The target is the glycerol-3-phosphate regulon repressor from Bacillota.

Target sequence: MAQSAMLKEERHQQILNILYASGKVNVEELTRVFGCSHDTIRRDLSELEEQGILKRVYGGAIPWKRPAPGIDARKNVDKDEKYLVARKAVELVHPGELIAIDGGTTNTLFVSLLPVSIRLRVVTNSFPVAEELRKRPNADVTFLGGHYNKGSQTTVGELVLSQLKDYRFDQCFLGAYAVDAKRGVSVPYPYEDEAPVKKYLAENCRELNVLCDNSKLDKEANYIVCPLERITHLVCSRRVPEEMKKRYLNKII

Starting minibinder sequence: MTKEEEIWYKLISLQMAVILIALVHAKNNSTSGKERKELKEAIEKLHKILIAHLQETDRRKRQ

All structures and effects described here are computed predictions, plausible but not verified by experiment.

The first design carries I7W, in the binder's first helix, and its predicted binding is much weaker than that of the start. Ile7 rests against the target's Ile18 and Val33, whereas the tryptophan variant cannot be placed on the target with confidence. The indole is probably too bulky for this small aliphatic patch.

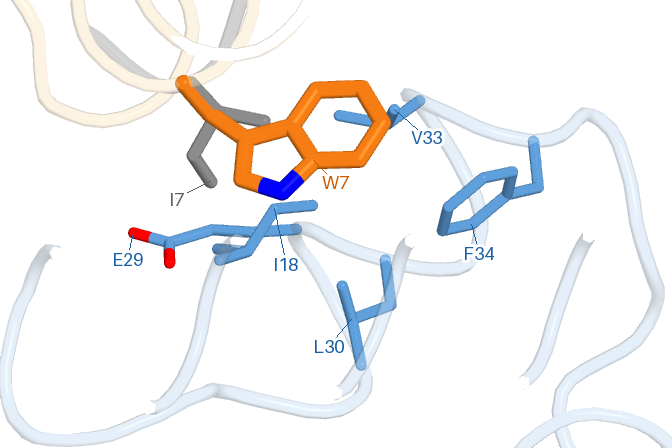
I7W overlaid on the earlier pose, with the old side chain in gray, the new one in orange and target residues, including Ile18 and Val33, in blue. Only one of the repeated predictions is pictured each time, with dashes for its possible hydrogen bonds; the discussion ignores those that don't recur across predictions.

L20F, further along the same helix, gives a large predicted loss. Leu20 lies against the target's Tyr83, and although two aromatic rings can pair well, phenylalanine leaves the binding mode uncertain. The site may need the shape of leucine more than extra hydrophobic surface.

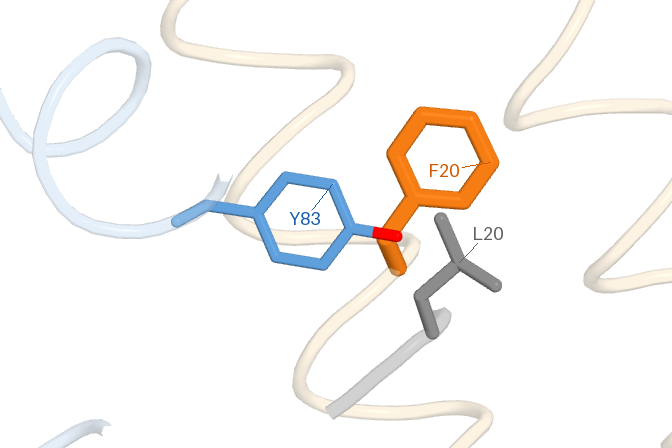
L20F beside the target's Tyr83.

Next door, I21Y is predicted to be strongly deleterious. Ile21 touches both Tyr83 and Leu109 of the target, and no reliable complex emerges with tyrosine. A long ring with a polar tip plausibly fits this surface less well than a compact, branched side chain.

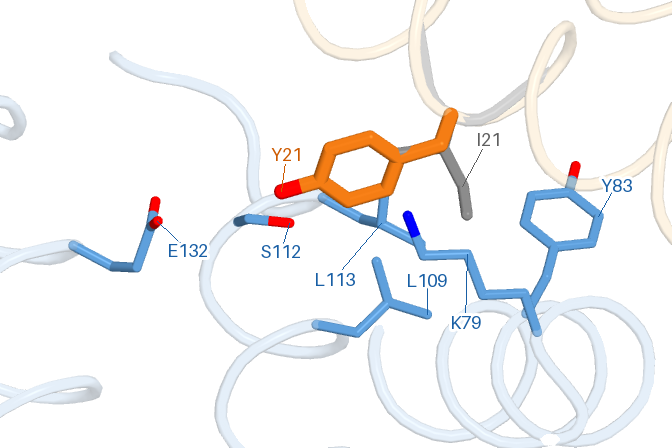
I21Y superimposed on the earlier pose, among target residues including Tyr83, Leu109 and Leu113.

Pairing L20I with L54E, in the second helix, makes predicted binding far weaker. In the start, Leu20 meets the target's Tyr83, and Leu54 its Leu84 and Arg238; the variant has no dependable pose to compare. Glutamate could in principle pair with the arginine, but it also puts a charge beside a leucine. Either mutation could be responsible.

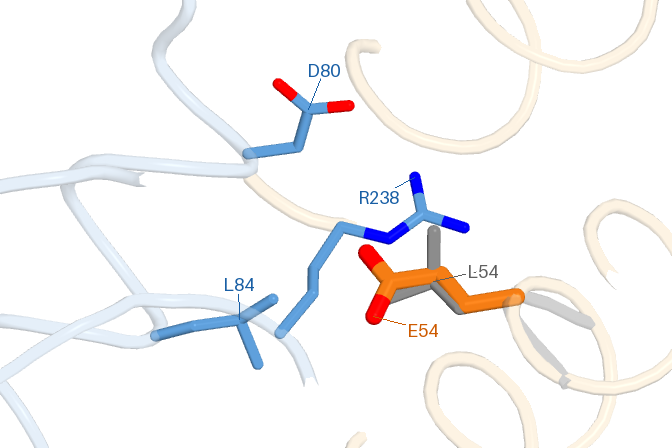
L54E laid onto the earlier pose, near the target's Asp80, Leu84 and Arg238.

W8N, in the first helix, is predicted to be neutral. Neither Trp8 nor the asparagine keeps a steady contact with the target, which is presumably why so large a change in size is tolerated. The start remains the running best.

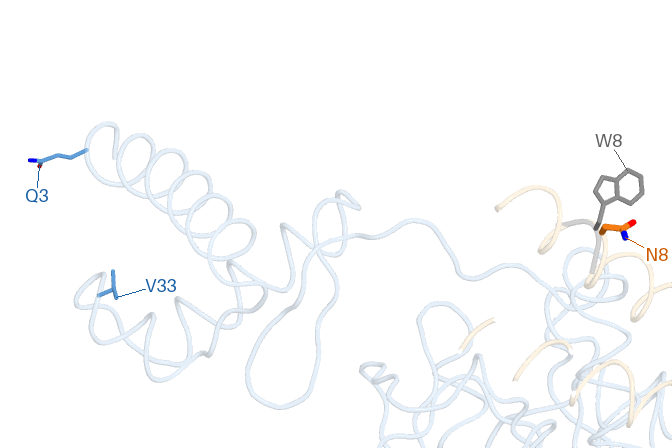
W8N with the target's Gln3 and Val33.

The H25S design is expected to be a much weaker binder. His25, late in the first helix, leans on the target's Ser112 and hydrogen bonds to it. With serine the placement of the binder becomes uncertain, perhaps because its hydroxyl lacks the reach of the imidazole.

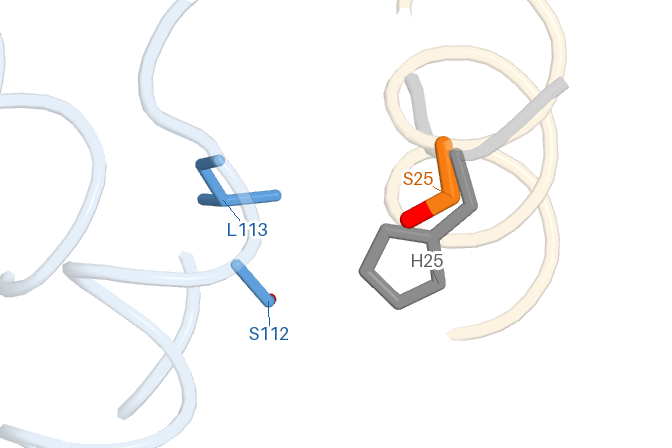
H25S overlaid on the earlier pose, next to the target's Ser112 and Leu113.

Together, E4Y and D58E leave predicted binding about the same. In the first helix, Glu4 forms a salt bridge with the target's Arg32, while Tyr4 finds no lasting partner. In the second, Glu58 keeps the bridge that Asp58 makes to the target's Arg238. The Arg32 pairing therefore looks dispensable, at least in this combination. Neither mutation is kept.

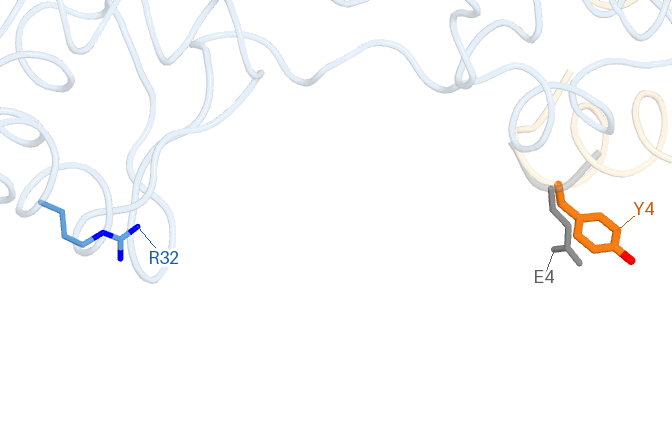
E4Y beside the target's Arg32.

A17R brings a large predicted loss. Ala17, midway along the first helix, sits directly against the target's Asp80, and the arginine variant yields no trustworthy complex. The charges would be complementary, but an alanine in contact often marks a close approach, and there is probably no room for a long side chain.

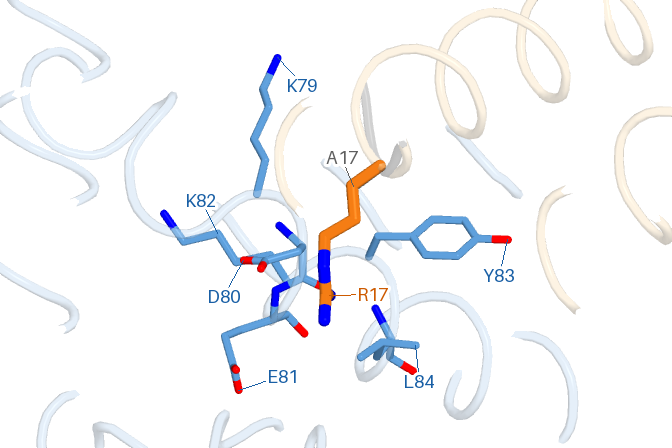
A17R placed on the earlier pose, with the target's Lys79 through Leu84.

With E4D and K10R, both in the first helix, predicted binding is much weaker. Glu4 pairs with the target's Arg32, and Lys10 with both its Asp78 and Asp80. Each mutation preserves charge, yet the binder no longer settles into a clear position. Since an earlier design tolerates losing the Glu4 bridge, suspicion falls on the bulkier guanidinium at position 10, though neither change is tested alone.

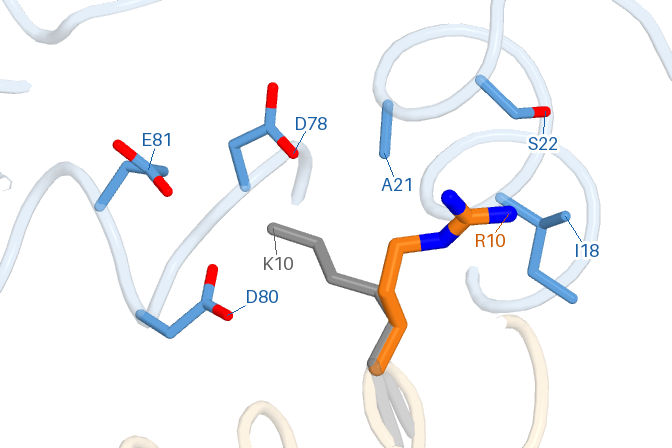
K10R superimposed on the earlier pose, near target residues including Ala21, Asp78 and Asp80.

H47E, in the second helix, gives a large predicted gain. His47 merely lies against the target's Arg87, whereas Glu47 forms a salt bridge with it and also contacts and hydrogen bonds to the target's Tyr83. A carboxylate seems well suited to a spot offering both a cation and a hydroxyl donor.

The surroundings adjust too. The binder's Val24 gains contact with Tyr83 as its Leu50 loses it, and its His25 and Asn28 gain hydrogen bonds to the target backbone at Ser112 and Leu113, respectively. This design becomes the running best.

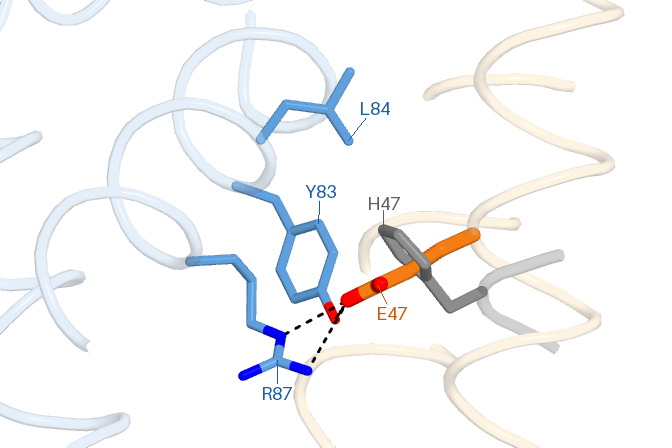
H47E with the target's Tyr83, Leu84 and Arg87.

On that background, V18D is predicted to be beneficial. Val18, in the first helix, has no consistent partner, but aspartate forms a salt bridge with the target's Lys79. The gain likely comes from putting an idle position to work against a nearby charge. V18D is carried forward with H47E.

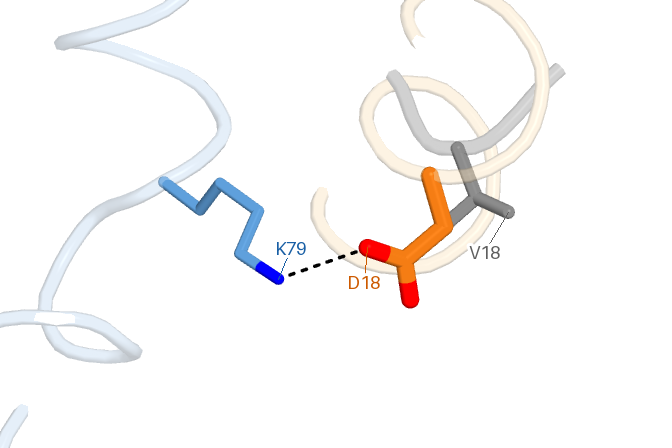
V18D beside the target's Lys79.

I43E, in the second helix, weakens predicted binding. Ile43 only grazes the target's Tyr83 and Arg87, and glutamate keeps a marginal contact with Tyr83 without bridging to the arginine. Elsewhere, the binder's His25 settles against the target's Ser112, but its Val24 parts from Tyr83. With Arg87 already paired to the binder's Glu47, a second acid one turn away may add only repulsion, and it is not retained.

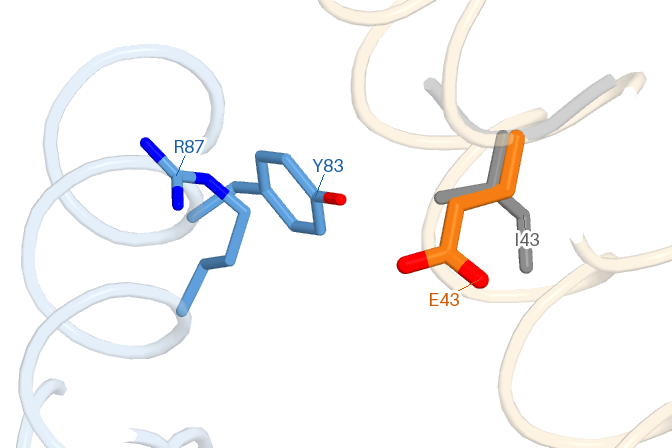
I43E near the target's Tyr83 and Arg87.

I51V makes no appreciable difference to predicted binding. Isoleucine and valine both reach the target's Leu84 from the second helix, so the extra carbon appears to contribute little. The running best keeps Ile51.

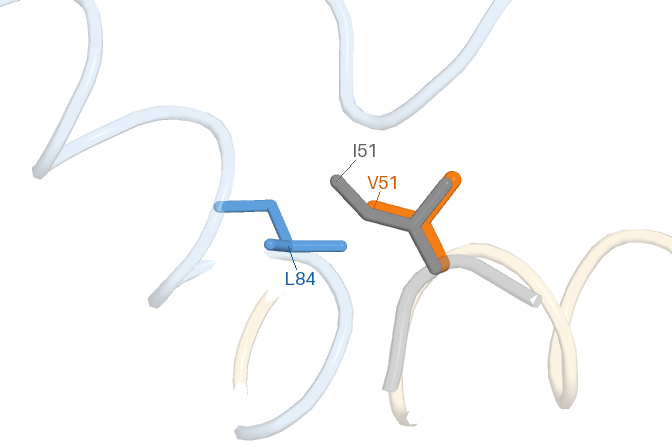
I51V against the target's Leu84.

E47L is predicted to be strongly deleterious. Leucine can make neither the salt bridge to the target's Arg87 nor the hydrogen bond to its Tyr83, and the complex becomes poorly defined. With glutamate well ahead of both histidine and leucine, this position seems to depend on the carboxylate more than on filling space.

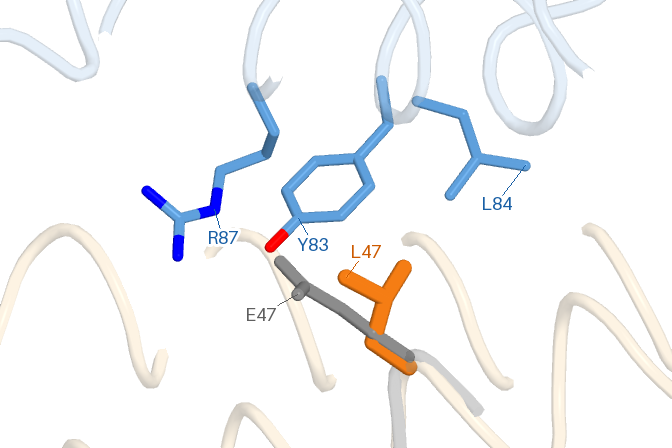
E47L laid onto the earlier pose, with the target's Tyr83, Leu84 and Arg87.

K3R and D58R, at opposite ends of the binder, are together predicted to be neutral. Lys3 only brushes the target's Lys24 and Glu29, while Arg3 hydrogen bonds to the backbone of the former and forms a salt bridge with the latter. Arg58, however, replaces a salt bridge to the target's Arg238 with a close approach of like charges. A gain and a loss may be cancelling, and neither mutation goes forward.

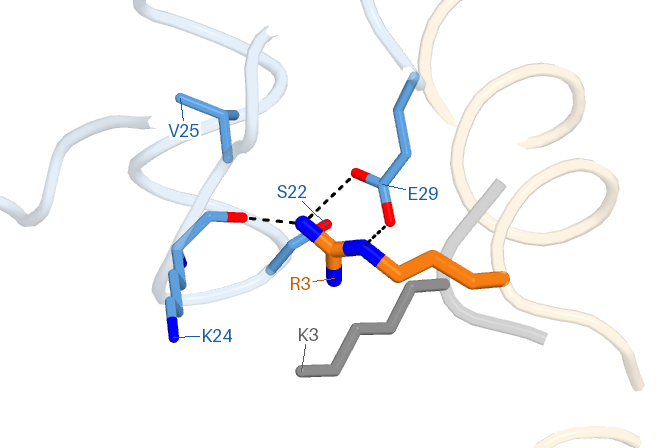
K3R among the target's Ser22, Lys24, Val25 and Glu29.

The design with I21L and L50F, one in each helix, is expected to be a far weaker binder. Leu21 keeps the target's Tyr83 and Leu109 but loses its Lys79. Phe50 spreads over the target's Asp80, Tyr83 and Leu84, where Leu50 meets only Leu84.

Although the binder's Asn28 picks up the target's Val116, its Leu14 and Val24 come away from Lys79 and Tyr83, and its His25 loses the hydrogen bond to the target's Ser112 backbone. The larger ring or the altered branching may unseat the first helix, but the two effects cannot be separated.

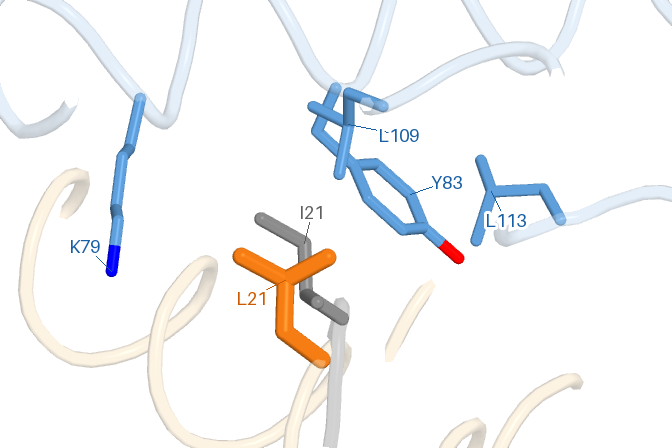
I21L with the target's Lys79, Tyr83, Leu109 and Leu113.

Combining K3F with Q55D makes predicted binding stronger. In place of the glancing contacts of Lys3, Phe3 nestles against the target's Ser22, Lys24, Val25 and Glu29, and the binder's Trp8 now reaches the target's Val33. In the second helix, Gln55 hardly engages the target's Arg238 and Arg239, whereas Asp55 forms a salt bridge with Arg238. Better packing at one end and charge pairing at the other could both contribute, and both mutations join the running best.

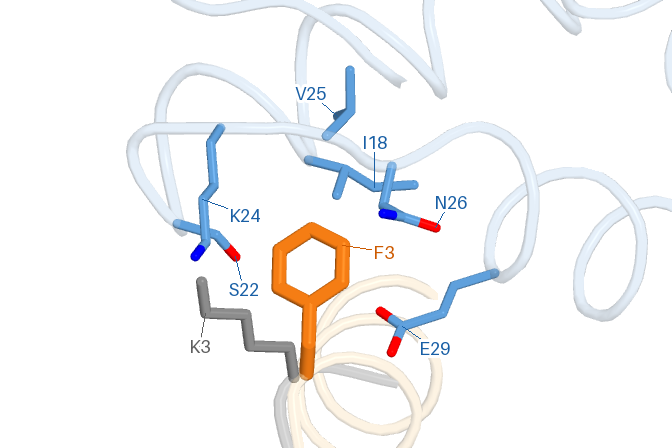
K3F near target residues including Ser22, Lys24, Val25 and Glu29.

I21Y with D55P produces a predicted loss. This time the tyrosine variant can be placed: Tyr21 keeps the target's Leu109 and reaches its Leu113, but gives up its Lys79 and Tyr83. Pro55 still touches the target's Arg238, without the salt bridge, and proline may also distort the helix.

The binder's backbone at Ile51 and Ala52 gains hydrogen bonds to the target's Arg239. Against that, Phe3 slips off the target's Lys24 and Val25, and His25 loses its bond to the target's Ser112 backbone. The result agrees with the earlier I21Y design, though proline may share the blame, and both mutations are dropped.

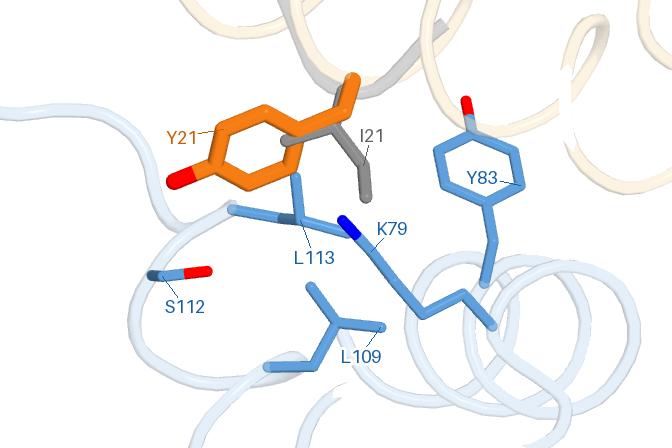
I21Y among the target's Lys79, Tyr83, Leu109, Ser112 and Leu113.

The best design overall carries K3F, V18D, H47E and Q55D. Its interface is modelled with confidence, and it is expected to be a much stronger binder than the start.

Final sequence: MTFEEEIWYKLISLQMADILIALVHAKNNSTSGKERKELKEAIEKLEKILIAHLDETDRRKRQ

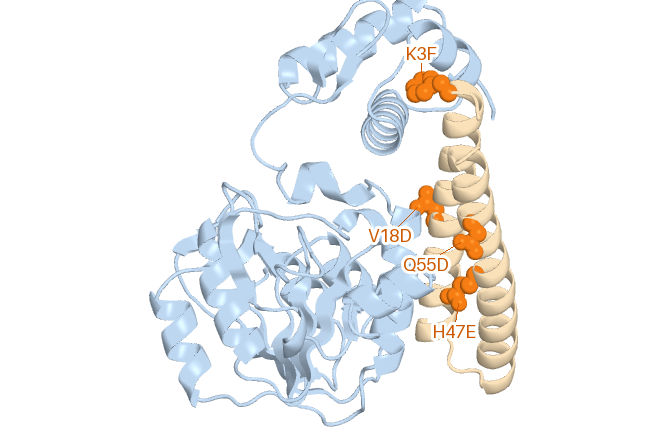
The whole final complex, with the target in pale blue, the binder in pale orange and the side chains that differ from the start as orange spheres.

Against this target, the predictions favor acidic side chains placed where they can reach a basic partner. The clearest case is the binder's Glu47, which engages the target's Arg87 and Tyr83, followed by Asp18 opposite the target's Lys79. Asp55 and Asp58 both pair with the target's Arg238, although the benefit of Asp55 is seen only together with the aromatic ring at binder position 3.

Much of the remaining interface runs along the binder's first helix. Here the predictions favor aliphatic Ile7, Leu20 and Ile21 against the target's hydrophobic patches, a small Ala17 against its Asp80, Lys10 between its Asp78 and Asp80, and His25 hydrogen bonded to its Ser112. Binder positions 4, 8, 51 and 58 appear more forgiving. The changes to avoid are added bulk at 7, 17, 20 or 21, shortening His25 to serine, losing the carboxylate at 47, and adding an acid that finds no charged partner, as at 43.